Biochemist: The target is a phage protein from Bacillus, and the binder is an 82-residue minibinder.

Target: MDKQKRIEIVNSLIKYFADHEREFFRYKDSIAHFKHDGRNLWYVDHGTNVPMRMTRSSYMNKKQEHNFTGGGTMWGLIRDFTDFIFGNDNSNGKNGYGGLYCTHWGWSEEGMEKMREYAKEIGYLKA

Starting design: MGVVEKLKTFDDLNEYLEELDKEYFKLASEVEEELKAKGFSKKETAAVLGALIDFYMKIVQLIKPAFVEKMKKEAASGGSSQ

Co-folded model of the target and the binder:
Amino acid sequence: MDKQKRIEIVNSLIKYFADHEREFFRYKDSIAHFKHDGRNLWYVDHGTNVPMRMTRSSYMNKKQEHNFTGGGTMWGLIRDFTDFIFGNDNSNGKNGYGGLYCTHWGWSEEGMEKMREYAKEIGYLKA
Amino acid sequence: MGVVEKLKTFDDLNEYLEELDKEYFKLASEVEEELKAKGFSKKETAAVLGALIDFYMKIVQLIKPAFVEKMKKEAASGGSSQ
């Protein structure tokens, strides 16, 4: 799976977040998204529309398991998305949820399961 | 707005926001524990935490634009036209 396809997958998942229950990643007319300009990956923030340069996490370059609980913070989730774009096949620790499992999102357990099902459908999570 | 004045680069902003996220996570975890101890259901707990993150995101949306405005004003005052 190439990098551009991975970006499309993540942006689709972000839009799903923005369109359902909690409207995360949306502020007025703005929906957050990633884009690549041929040299760098940029995350365009939903509040400012200012692109922020995103780089590989140190965990992408190590054999160690990532103990990051990215689903517990918004920034952590954005880091999980970035790592997926750079080739991490949603291995955010042993459970394979890619930061999409946390009560701190304020979603029902049913809502979180539907989101994970969508993530599998689009290829963010392995089936 | 004292904290925004201390931030000099977008990297400083990102580091500050990451530390702020960590402090939010501590708060949210403490609230979750208290609600469980008081017998609240998972559904009720999620609703309260949803309200907390909504408020937290509003704070973040105040910090980010303020920093961007500061950077714009400093660029204009410094005579940067490049």
């Amino acid at each position: 799976m190439d990098k551009q396809k991975r970006i499309e997958i993540v942006n689709s998942l972000i839009k799903y977040f923005a369109d359902h229950e909690r409207e995360f990643f949306r502020y007025k007319d703005s929906i957050a998204h990633f884009k690549h300009d041929g040299r760098n990956l940029w995350y365009v923030d939903h509040g400012t529309n200012v692109p922020m340069r995103m780089t590989r996490s140190s965990y992408m370059n190590k054999k160690q398991e990532h103990n990051f609980t990215g689903g517990g913070t918004m920034w952590g989730l954005i880091r999980d998305f970035t790592d997926f774009i750079f080739g991490n096949d949603n291995s955010n620790g042993k459970n394979g949820y890619g930061g999409l499992y946390c009560t701190h999102w304020g979603w029902s357990e049913e809502g979180m399961e539907k989101m994970r099902e969508y993530a599998k459908e689009i290829g963010y999570l392995k089936a | 707005m004292g904290v925004v004045e201390k931030l000099k680069t977008f990297d400083d902003l990102n580091e500050y926001l990451e530390e702020l996220d960590k402090e939010y996570f501590k708060l949210a975890s403490e609230v979750e524990e208290e609600l469980k101890a008081k017998g609240f259901s998972k559904k009720e707990t999620a609703a309260v935490l949803g309200a907390l993150i909504d408020f937290y995101m509003k704070i973040v949306q105040l910090i980010k634009p303020a920093f961007v405005e500061k950077m714009k004003k400093e660029a204009a005052s410094g005579g940067s036209s490049q």

How does the binder sit?

Structural biologist: It uses two helices. On the first, D21 touches target T73 and W75, while F25, A28 and E32 gather around target H104. On the second, D54 and K64 form salt bridges with target R22 and D45, and I53 rests against target F24 and W105. All structures and outcomes here are computed, not measured, so real binding may differ.

Biochemist: Can you help me understand how G50D affects recognition of the target?

Structural biologist: Recognition is predicted to suffer. The glycine backbone hydrogen-bonds to target R22, and the variant has no reliable pose. Aspartate could in principle pair with arginine, but this close approach may leave no room for it.

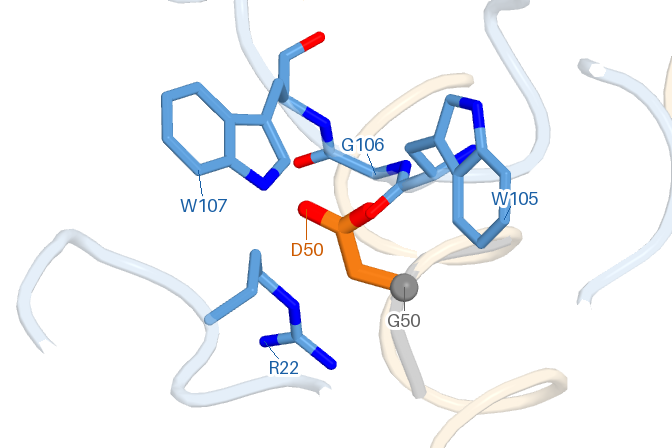
G50D overlaid on the earlier pose near target R22 and W105, with the old residue gray, the new one orange and target residues blue. Only one of the repeated predictions is pictured each time, with dashes for its possible hydrogen bonds; the discussion ignores those that don't recur across predictions.

Biochemist: Does the D21K variant hold onto the target as well as before?

Structural biologist: No, it is expected to hold less well, and its placement becomes uncertain. Aspartate hydrogen-bonds to the backbone of target W75, probably as an acceptor, a role lysine's side chain cannot fill.

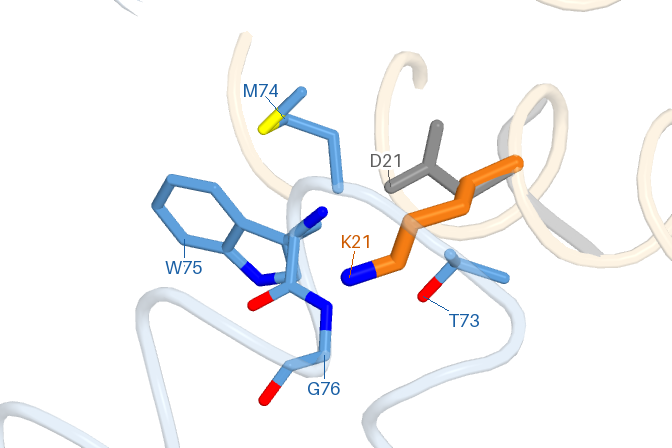
D21K overlaid on the earlier pose near target T73, M74 and W75.

Biochemist: What consequence does L49S have for binding?

Structural biologist: Predicted binding weakens. Leucine lies against target T103 and H104, whereas the serine variant finds no convincing pose. A small polar side chain presumably covers that surface poorly.

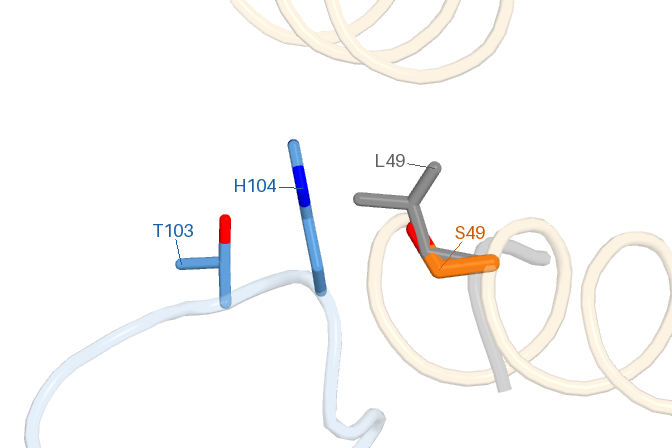
L49S overlaid on the earlier pose beside target T103 and H104.

Biochemist: How does D21Y affect recognition?

Structural biologist: Modelled recognition suffers, again without a dependable pose. In this arrangement, the spot beside target T73 and W75 seems to prefer a compact hydrogen-bonding group to a large ring. The starting design remains the running best.

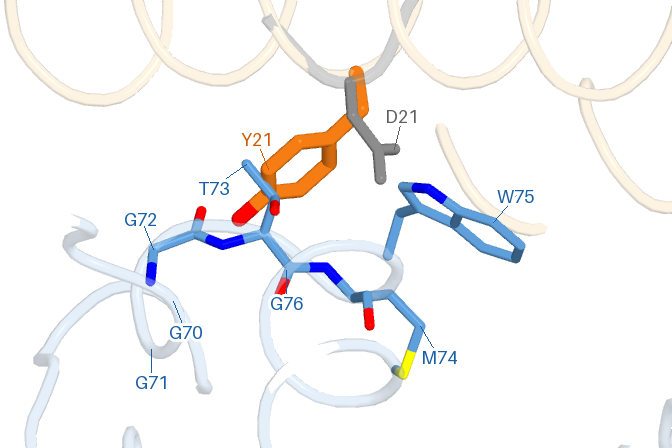
D21Y overlaid on the earlier pose along target G70 to G76.

Biochemist: Does A47E/P65I hold on as well?

Structural biologist: Yes, and far better in the prediction, so it becomes the running best. Position 47 makes no lasting contact either way. Proline touches target T48, while isoleucine also reaches target Y27 and G47. The binder shifts: Q61 gains hydrogen bonds to target D45 and the H46 backbone, and D21 leaves target T73 and W75. Replacing proline may regularize the helix and add nonpolar surface, but this round cannot separate the two mutations.

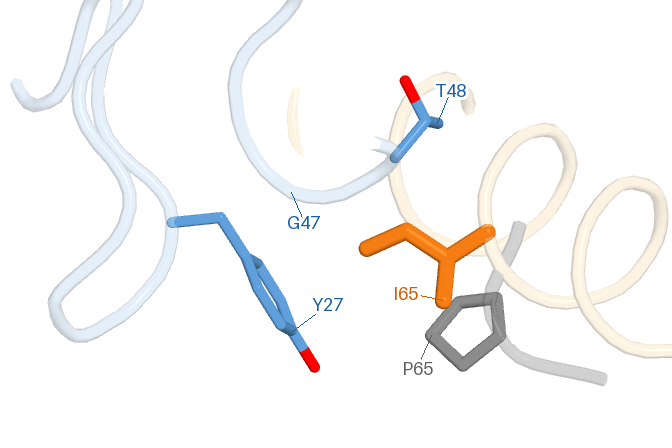
P65I beside target Y27, G47 and T48.

Biochemist: What does F10Y/A51L do to binding?

Structural biologist: Predicted binding is essentially unchanged, so neither is kept. In the shifted pose, either ring at position 10 meets target F68. Alanine 51 only grazes target R22, and leucine finds no steady partner.

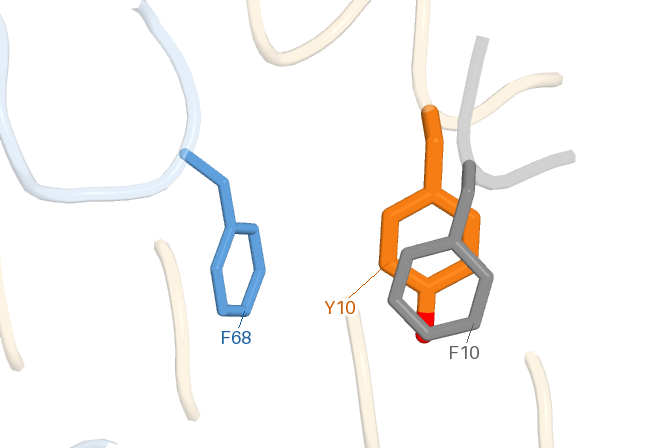
F10Y beside target F68.

Biochemist: What is the effect of Q61L/I65M on recognition?

Structural biologist: It is expected to suffer. Binder Q61 hydrogen-bonds to target D45 and H46, which leucine cannot do; it leans on target Y27 instead. Methionine 65 keeps Y27 but loses target G47 and T48. Either loss could be responsible.

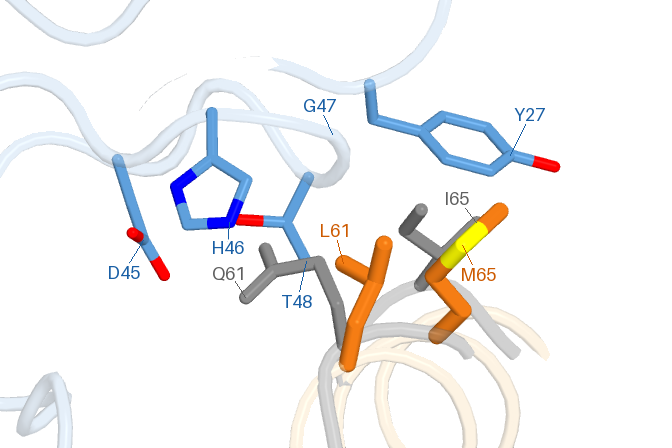
Q61L/I65M among target Y27, D45, H46, G47 and T48.

Biochemist: Does L17Y keep the same grip?

Structural biologist: No, the modelled grip is far weaker, with no trustworthy pose. Leucine sits against target N67, where a longer, rigid ring may not fit.

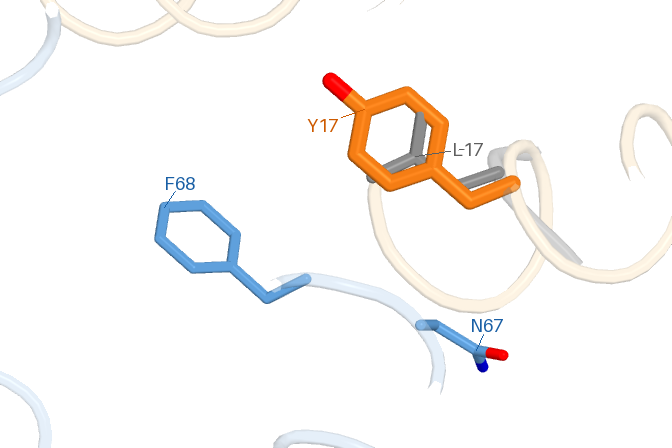
L17Y overlaid on the earlier pose near target N67 and F68.

Biochemist: What follows for binding from L13F?

Structural biologist: Computed binding weakens. Leucine touches target F68, but phenylalanine makes no stable contact, and binder N14 loses target Q64. The ring's shape may suit this spot less well, despite being similarly hydrophobic.

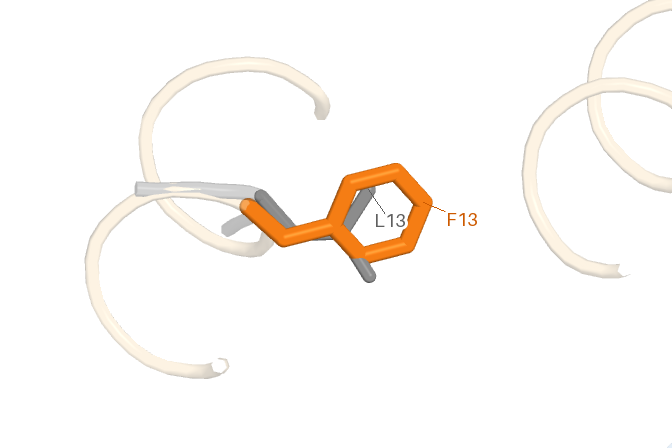
L13F with the old binder overlaid on the new pose, and no target residue close enough to draw.

Biochemist: How does E18Y/V68F change recognition?

Structural biologist: It suffers in the prediction. Binder E18 has a salt bridge to target K63 and touches target N67; tyrosine trades both for target H66. At binder position 68, valine meets target T48 and V50, but phenylalanine keeps only V50. The pose moves, and lost charge pairing or added bulk could each contribute.

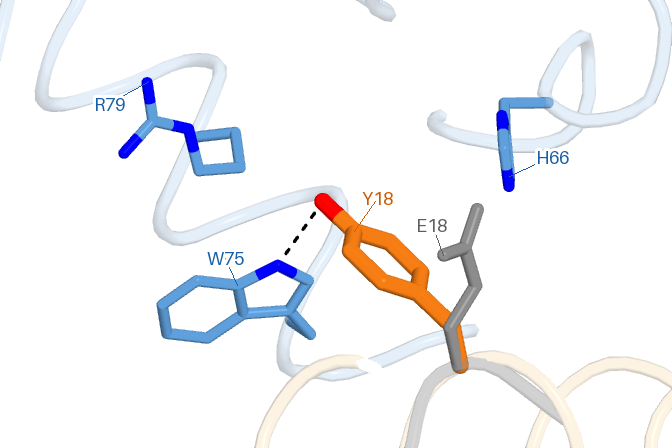
E18Y with the old binder overlaid on the new pose, near target H66, W75 and R79.

Biochemist: Does K64Y/V68N hold on as well as the running best?

Structural biologist: No, it is predicted to hold far less well, with no clear placement. Binder K64 pairs with target D45 and hydrogen-bonds to the target F68 backbone. Tyrosine removes that charge, while asparagine puts a polar group where valine meets target V50. Both plausibly hurt, though their shares are unknown.

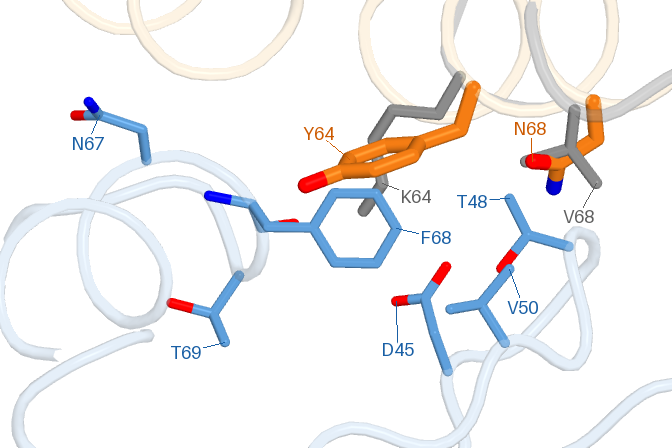
K64Y/V68N overlaid on the earlier pose near target D45, T48, V50 and F68.

Biochemist: What does N14L mean for binding?

Structural biologist: Expected binding weakens. Asparagine touches target Q64, and its backbone hydrogen-bonds to target N67. Leucine instead meets target M52 and W75 as the binder shifts, and binder Q61 loses its bond to target D45. A greasy side chain here may draw the binder toward a competing patch.

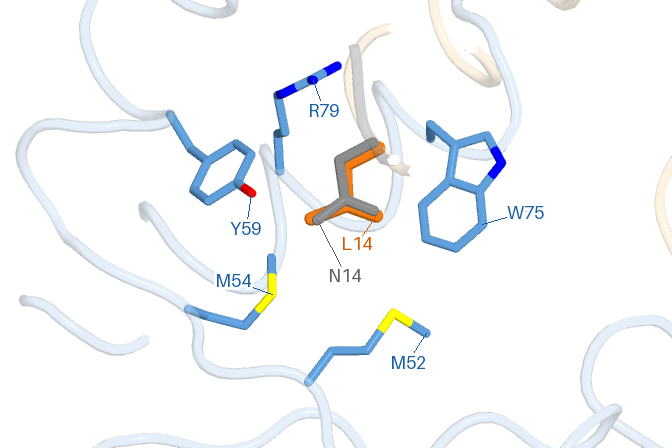
N14L with the old binder overlaid on the new pose, near target M52, W75 and R79.

Biochemist: How does I53W affect recognition?

Structural biologist: Predicted recognition improves, and this becomes the running best. Isoleucine touches only target F24 at this stage. With a shift in pose, tryptophan also reaches target T73 and W105 and hydrogen-bonds to the target E23 backbone. The indole seems suited to a roomy aromatic site with a backbone carbonyl available for its NH. Binder F25 and A28 also regain target H104.

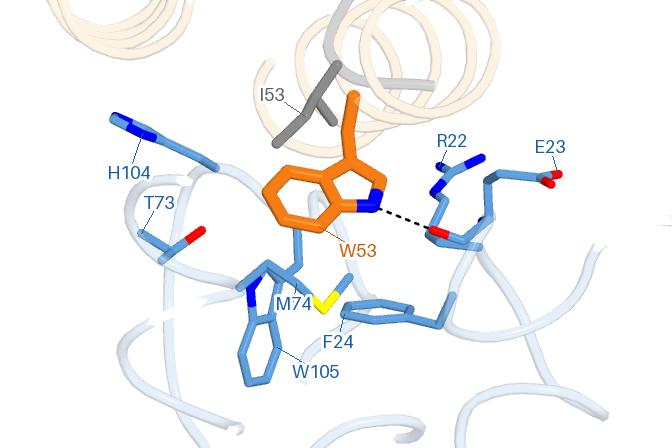
I53W among target E23, F24, T73 and W105.

Biochemist: Does D21Y hold on as well when added to this design?

Structural biologist: Yes, and better according to the prediction, making it the running best. Aspartate now touches target G71 and hydrogen-bonds to the G72 backbone. Tyrosine lies against both glycines, and binder N14 and L17 pick up target N67. Glycines expose flat backbone that a ring can cover. The same mutation fares worse in the starting design, probably because position 21 faces a different site there.

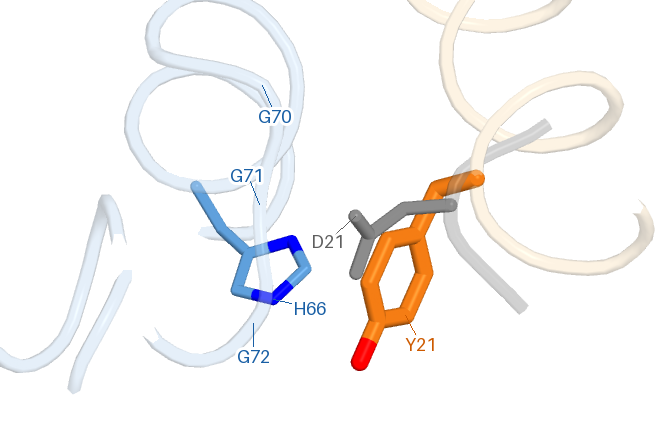
D21Y beside target G70, G71 and G72.

Biochemist: What consequence does E32K have?

Structural biologist: Essentially none for predicted binding, and it is not kept. Glutamate hydrogen-bonds to target T103 and H104. Lysine retains the T103 bond, while binder A28 loses H104. Tolerance of a charge reversal suggests that charge matters little here.

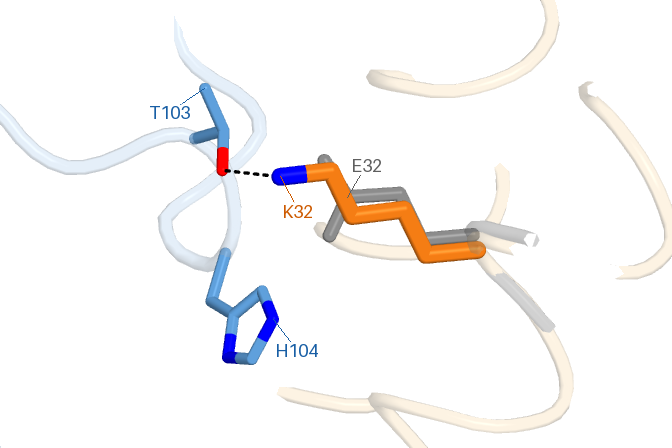
E32K beside target T103 and H104.

Biochemist: What is the effect of E18Q on recognition?

Structural biologist: Modelled recognition suffers. Glutamine keeps target N67 but loses the salt bridge to target K63, and binder F25 and A28 slip off target H104. Since the two side chains are similar in size, the negative charge is probably what counts.

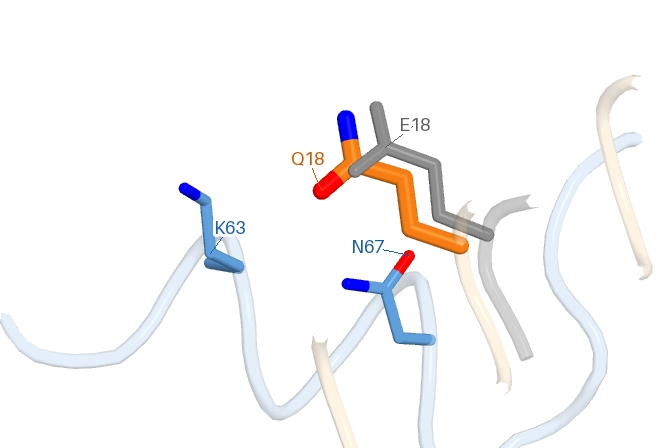
E18Q beside target K63 and N67.

Biochemist: Does Y24K hold on as well as before?

Structural biologist: No, it is expected to hold less well. Tyrosine only brushes target H104 and lysine has no steady contact, so direct contacts explain little. Binder F25 and A28 lose H104, and E32 loses target T103, so the tyrosine may support its neighbors.

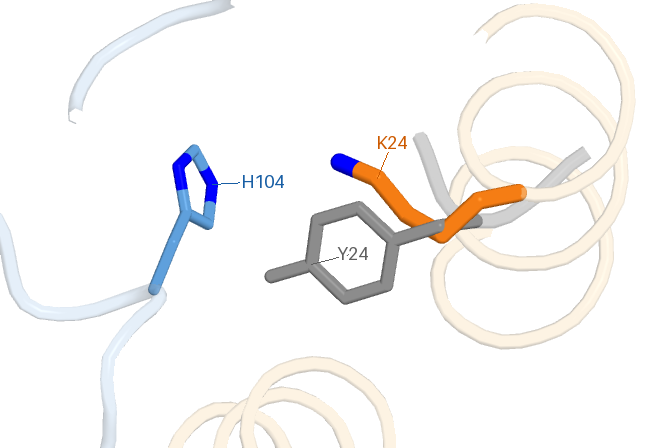
Y24K near target H104.

Biochemist: Which design comes out best overall?

Structural biologist: The one carrying D21Y/A47E/I53W/P65I. Its predicted binding is far better than the starting design's, and its interface is modelled with confidence.

Final design: MGVVEKLKTFDDLNEYLEELYKEYFKLASEVEEELKAKGFSKKETAEVLGALWDFYMKIVQLIKIAFVEKMKKEAASGGSSQ

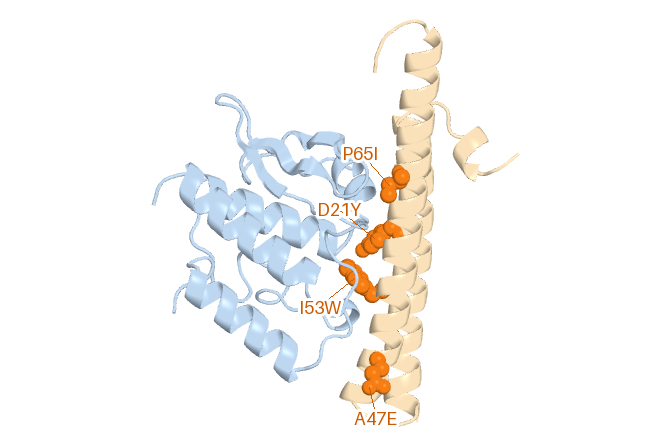
The final complex, with the target pale blue, the binder pale orange and side chains that differ from the start as orange spheres.

Biochemist: So what does this target want from a binder?

Structural biologist: On the first helix, the predictions favor leucines at 13 and 17 against target F68 and N67, asparagine at 14, and a negative charge at 18 for target K63. Tyrosine at 21 suits target G71 and G72, but only in the later pose. Tyrosine is also preferred at 24, while positions 10 and 32 tolerate the changes tried.

On the second helix, they favor leucine at 49 against target H104, glycine at 50, and tryptophan at 53 among target F24, M74 and W105. D54 pairs with target R22, though it is never varied. Supported only by paired mutations are glutamine at 61 and lysine at 64 around target D45, and branched nonpolar residues at 65 and 68 against target Y27 and V50, respectively.

The predictions argue against aromatic rings at 13 or 17, leucine at 14, serine at 49, aspartate at 50, and giving up the charge pairs with target K63 and D45.